# Shaping a minibinder for a bacterial nucleotidyltransferase family protein

The target is a bacterial nucleotidyltransferase family protein: MFDIYNELRKLTTGLERDRIEYALCGGLAMAVHGYVRATVDIDLLVLSEQLESVIEVAQRLGYDLKSSPMEFADGKVVIYRATKAFPGSEDYLSVDLVLVTDEIRSIWESREKVKLTHGILTVVSRQGLIELKQLRGNKQDMADIDRLKGESDEP

The starting minibinder is: NENEILLERLKKLKEILKEKYKDYDLKIIVKKYENEYKLLIAIEADEKEFEKISKEVFKLAKELGIDYEDYIVPYVTPEQLENIKEVNV

This is the structural model for those sequences.
């Protein structure tokens, strides 16, 4: 059994210690922007020249089950995945490392720093998150876009 | 519902892969996390075969309507495979 926010903290702390830049995206970035929903992955934008260093930090934290790179949206989205299996548990957690390609560069440049009690978290902007989700455009992504634009119904 | 449809598709993918790779050491595990399902597909092979297997799984998953976020195909050593805890679904 794991706490995804504790895992994110360990990852970002390790990256910052090694002076590696990143930007949180995906479902955890939704939560940062006020739209908490269930999420089962950690998603980070990373620079291609720092990718191997990110993977090394992740491996030291137990994310040692590596997948083949995945390409989507005609190569506009390239994802490297590393997975952690938790000792004595049936649980596993993936970290998806989304490369900052030319298509994603402006999203990267608009990333924001959010001050937390235990440090600073770098996250894609609200507009950047919308743009990333439009590139993939699955059912969850479209629901997330509606929330980010304020188009979903209020409870 | 959508979760029941996903689970049915993941179980079908698992069955196809177990038959297709019956001569390999493998563990294929369906895990429920909150209201989502995910399939861990660990098939032990050398790096060249692993890349071929990964492409085949991607193709099969796409044909079954399974999104890449719904499954994981890690490269595993024999030791890593042995250490993966298996639960049948």
């Amino acid at each position: 059994m794991f706490d995804i926010y504790n895992e994110l903290r360990k990852l970002t702390t390790g990256l910052e210690r090694d002076r590696i830049e990143y930007a949180l995206c995906g479902g955890l970035a939704m939560a940062v922007h006020g739209y908490v929903r269930a999420t089962v992955d950690i998603d980070l934008l990373v620079l291609s020249e720092q990718l191997e260093s990110v993977i090394e930090v992740a491996q030291r934290l137990g994310y040692d089950l590596k997948s083949s790179p995945m390409e989507f949206a005609d190569g506009k989205v390239v994802i490297y995945r590393a997975t952690k299996a938790f000792p004595g548990s049936e649980d596993y957690l993936s970290v998806d490392l989304v490369l900052v390609t030319d298509e994603i560069r402006s999203i990267w440049e608009s990333r924001e720093k959010v001050k937390l009690t235990h440090g600073i978290l770098t996250v894609v902007s609200r507009q950047g998150l919308i743009e990333l989700k439009q590139l993939r455009g699955n059912k969850q992504d479209m629901a997330d876009i509606d929330r980010l634009k304020g188009e979903s119904d209020e409870p | 519902n959508e979760n029941e449809i996903l689970l049915e598709r993941l179980k079908k993918l698992k069955e196809i892969l177990k038959e297709k790779y019956k001569d390999y050491d493998l563990k294929i595990i369906v895990k429920k996390y909150e209201n989502e399902y995910k399939l861990l597909i660990a098939i032990e092979a050398d790096e060249k075969e692993f890349e071929k297997i990964s492409k085949e799984v991607f193709k099969l998953a796409k044909e079954l309507g399974i999104d890449y976020e719904d499954y994981i195909v890690p490269y595993v050593t024999p030791e890593q495979l042995e250490n993966i805890k298996e639960v049948n679904v």

Every structure and binding effect described here is a computed prediction, not a measurement.

1. Would the I29P variant outcompete the starting design for the target? Yes, the prediction is that it would. In a binder loop, I29 only grazes target Y92, and proline makes no lasting contact. Elsewhere, binder S54 gains a hydrogen bond to target S68. The benefit may be indirect, perhaps from a stiffer loop. This variant becomes the current lead.

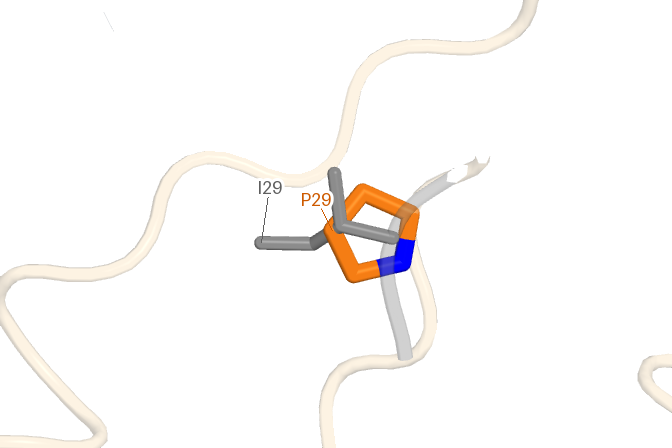
I29P, with no target residue near enough to draw; close-ups show old side chains in gray, new ones in orange and target residues in blue. Each close-up shows one of several predicted models, with close polar atoms joined by dashes; the text counts only contacts that most of the models share.

2. Would Y75E/K85Y hurt how the binder sticks? Yes, it's predicted to hurt. Both positions lie in loops. E75 keeps the backbone hydrogen bond to target K66, while Y85 extends lysine's contact with target E90 to G88 and S89. However, binder F58 loses target F72, which may outweigh that wider footprint. The lead stays.

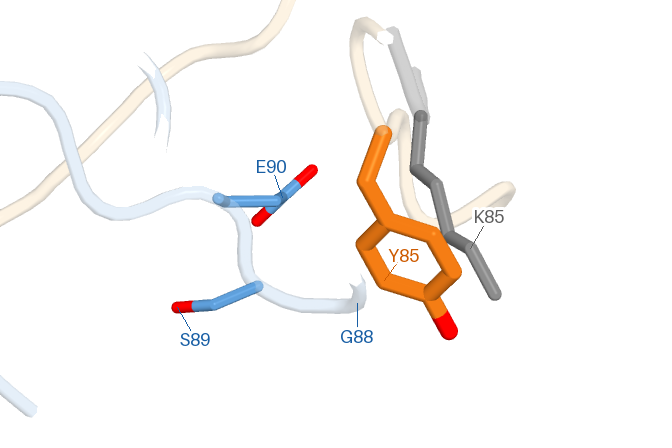
K85Y beside target G88, S89 and E90.

3. What does K31F/P74Q/Y75G do to affinity? It lowers predicted affinity sharply, and the variant is dropped. In the lead, K31 on the first strand forms a salt bridge with target E90, loop residue P74 rests against target L65, and Y75 bonds to target K66. The variant has no reliable bound structure, so lost charge and a looser loop are only suspects.

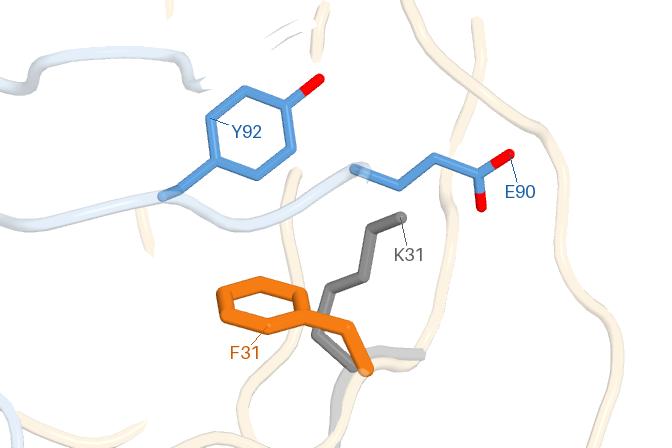
K31F near target E90 and Y92, with the variant overlaid on the earlier design's pose.

4. Would P74V outcompete the current lead? No, it is expected to lose. Valine still touches target L65 and adds K66, but binder S54 and Y68 lose hydrogen bonds to target S68 and R81. Proline's ring may hold this loop in a shape that suits its neighbors, and it stays.

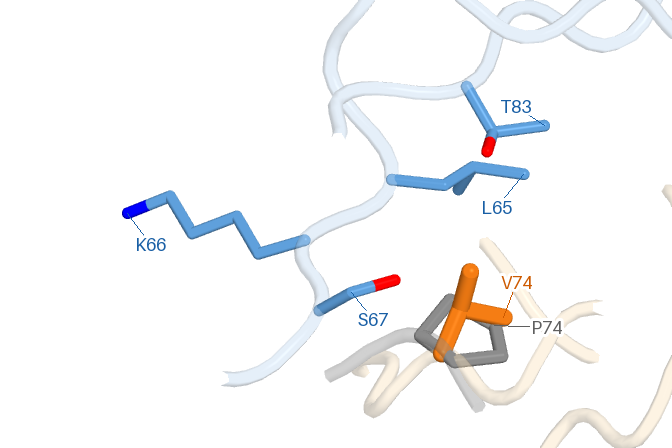
P74V among target L65, K66, S67 and T83.

5. Would E36F weaken binding? No, the model suggests no real effect. On the binder's second strand, glutamate skims target A38 and V40, whereas phenylalanine settles against V40. That hydrophobic pairing is sensible, but binder K85 loses touch with target E90, and the substitution is not kept.

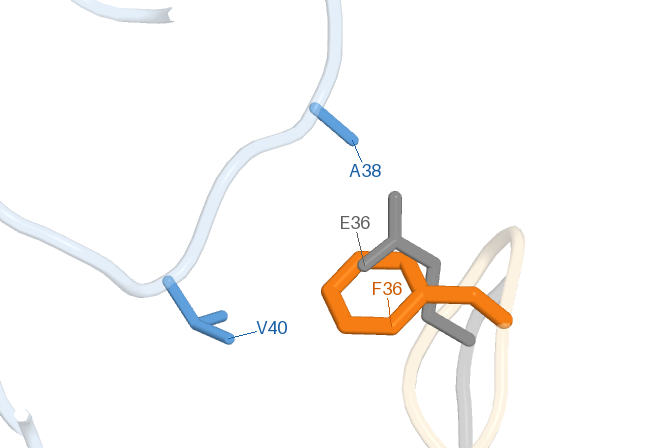
E36F beside target A38 and V40.

6. What does Q80S do to affinity? It causes a large predicted drop. Q80, in the binder's third helix, lies against target L65, and with serine no convincing complex emerges. Serine is probably too short to cover that leucine, so glutamine remains.

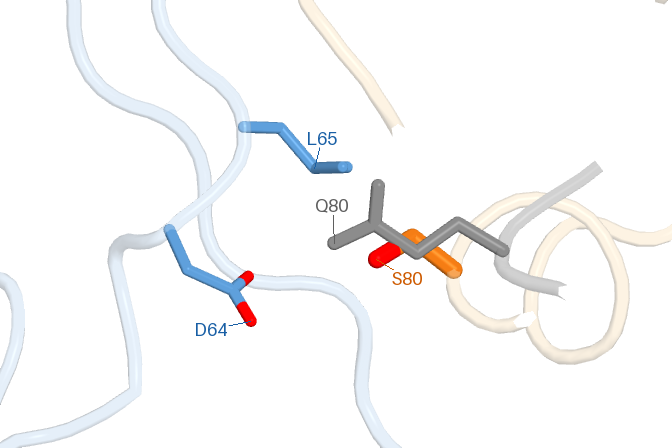
Q80S near target D64 and L65.

7. Would L40F/E69F/Y75W beat the current lead? No, it is predicted to lose badly. Binder position 40, on the second strand, still meets target Y92, and W75 retains the backbone bond. Loop residue 69 escapes the like charges of target D43 and D96 but trades its salt bridge with target R136 for simple packing. That is a plausible cost, though not isolated here. None is kept.

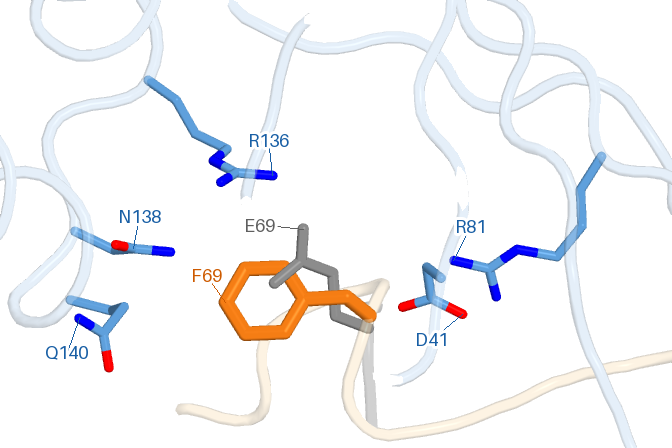
E69F among target D41, R81, R136 and N138.

8. Would Y33I/E36F/Y75Q hurt binding? No, it should actually help, by prediction. On the first strand, I33 gives up tyrosine's hydrogen bond to target Y92 and nestles against target F2, V40 and Y92. F36 now covers target A38, T39 and V40, binder E34 reaches target M1 and V40, and Q75 preserves the backbone bond. Nonpolar side chains seem to suit this largely hydrophobic patch, although E36F alone was neutral. All three enter the new lead.

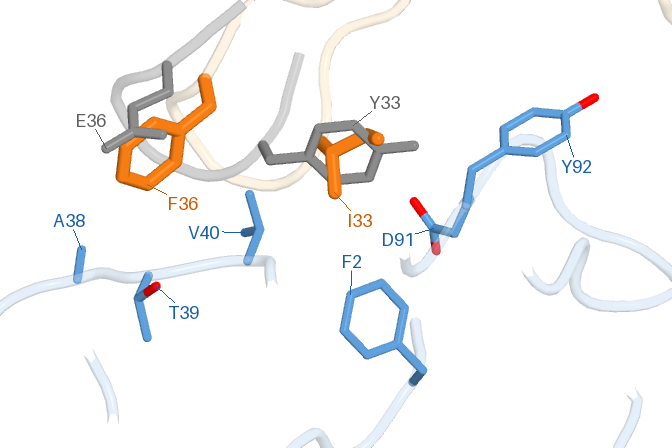
Y33I and E36F with target F2, A38, T39, V40 and Y92.

9. What does I33F/E34G/F36G do to affinity? It lowers it in the model. F33 holds only target V40, losing F2 and Y92. The glycines at loop position 34 and strand position 36 make no stable contacts, giving up target M1, A38 and T39. Uncovering this patch probably explains the decline, and the lead stands.

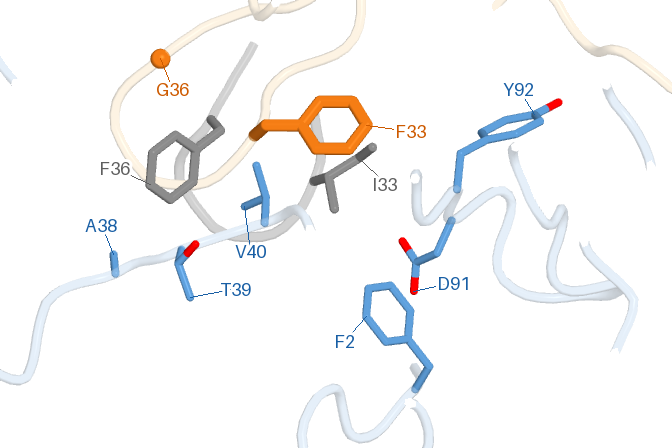
I33F and F36G near target F2, A38, T39, V40 and Y92.

10. Would F58L/Y68W outcompete the current lead? No, it is expected to fall far behind. In the second helix, L58 loses phenylalanine's contacts with target M70 and F72. Loop residue W68 still touches both, but lacks tyrosine's hydrogen bonds to target R81 and R136. Shorter reach or lost polar bonds could be responsible, and both original residues stay.

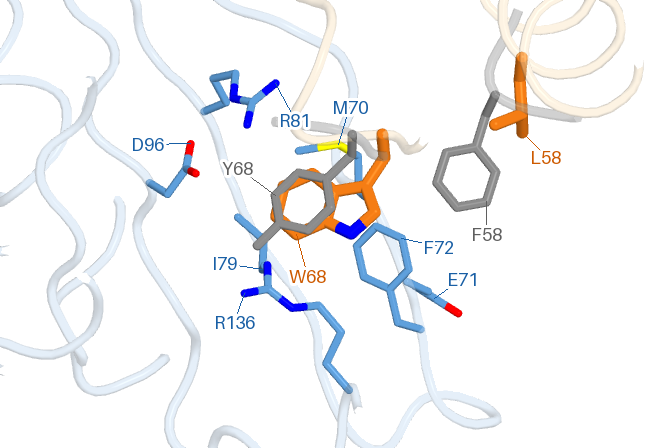
Y68W and F58L around target M70, F72, I79, R81 and R136.

11. Would I33F/F36G/Q75L hurt binding? Yes, it's predicted to hurt a great deal. Again F33 keeps only target V40 and G36 holds nothing, and binder E34 also slips off target M1 and V40. L75 maintains the backbone bond, so the contacts don't explain why this fares worse than trial 9. The lead is unchanged.

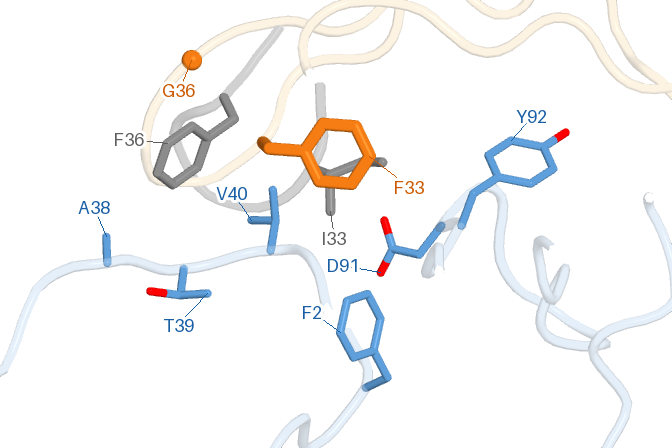
I33F and F36G beside target F2, A38, T39, V40 and Y92.

12. What does E34G/V73L do to affinity? It raises computed affinity. G34 just brushes target M1, which binder I33 now contacts, and loop residue L73 keeps valine's backbone hydrogen bond to target S67. Binder E69 gains a hydrogen bond to target N138, while S54 and Y68 lose theirs to target S68 and R136. These mixed shifts single out neither substitution, and both carry forward.

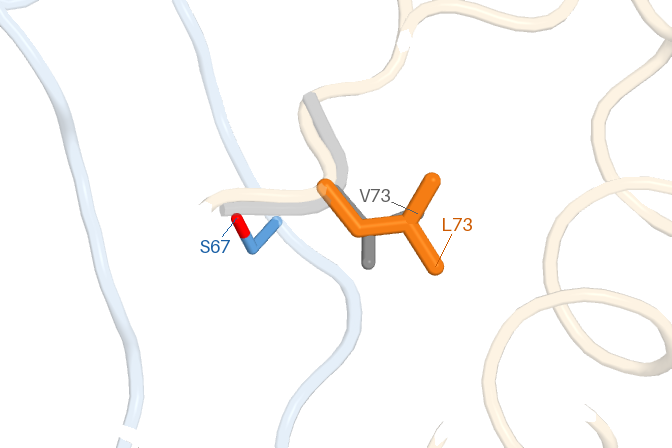
V73L beside target S67.

13. Would E69D outcompete the current lead? Probably not; they are modelled as evenly matched. Aspartate keeps the salt bridge to target R136 and adds one to R81, but loses the bond to N138 and sits near acidic target D41 and D96. These effects may cancel, and glutamate stays.

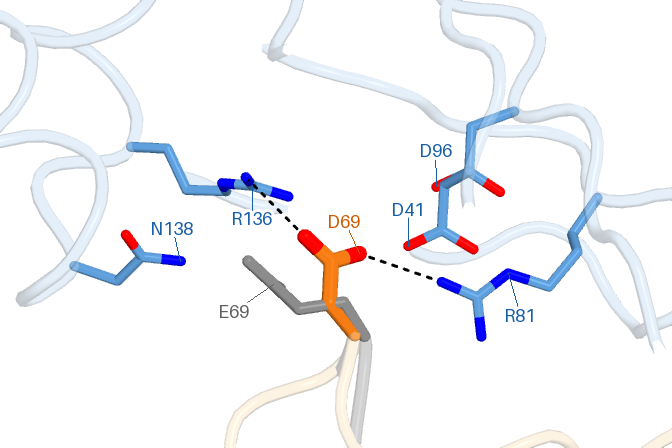
E69D among target D41, R81, R136, D96 and N138.

14. Would K31R hurt binding? No, little effect is predicted. Arginine still contacts target E90 and Y92, though without lysine's salt bridge, suggesting that this bridge is dispensable. Lysine is retained.

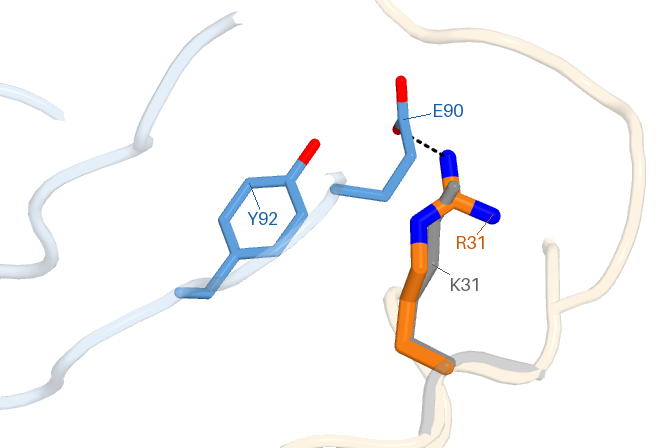
K31R beside target E90 and Y92.

15. What does L40A/Q75D/K85H do to affinity? It lowers predicted affinity steeply. A40 still reaches target Y92, D75 keeps the backbone bond, and H85, like lysine, hardly meets the target. Elsewhere, binder F50 loses target S67 and S68, and E69 loses target N138. The local contacts offer no clear culprit, and the variant is dropped.

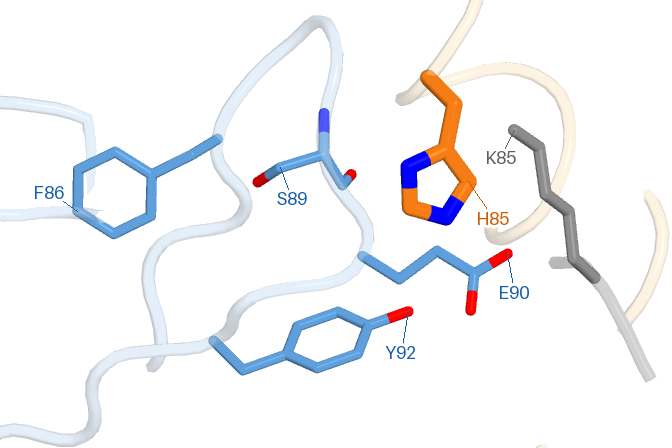
K85H near target F86, S89, E90 and Y92, with the old binder overlaid on the new pose.

The best design comes from trial 12, carries I29P/Y33I/E34G/E36F/V73L/Y75Q, and is predicted to bind far better than the start: NENEILLERLKKLKEILKEKYKDYDLKIPVKKIGNFYKLLIAIEADEKEFEKISKEVFKLAKELGIDYEDYILPQVTPEQLENIKEVNV

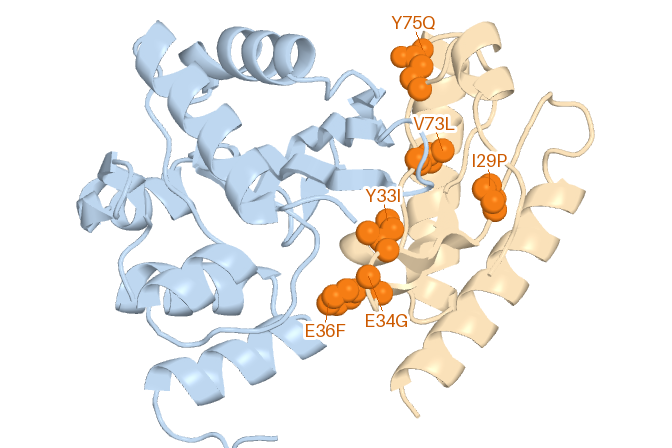
The final complex, with the target in pale blue, the binder in pale orange and side chains that differ from the start as orange spheres.

The predictions favor hydrophobic cover over the target surface formed by M1, F2, A38 to V40 and Y92, supplied by binder I33, F36 and L40. They also favor aromatic F58 and Y68 against target M70 and F72, with P74 and Q80 against target L65. Binder position 69 appears to want an acid facing target R136, while lysine and arginine serve equally at 31. Binder Y68, Y71, L73 and Q75 add backbone hydrogen bonds to target R81, S67 and K66. The bond at 75 survives many side chains, so it alone does not mark a good design.

The clearest changes to avoid are P74V and Q80S, each unfavorable on its own. The predictions also disfavor I33F with F36G, F58L with Y68W, and the combinations that resize L40 or strip the charge from 31 or 69, though no single substitution in those groups can be blamed.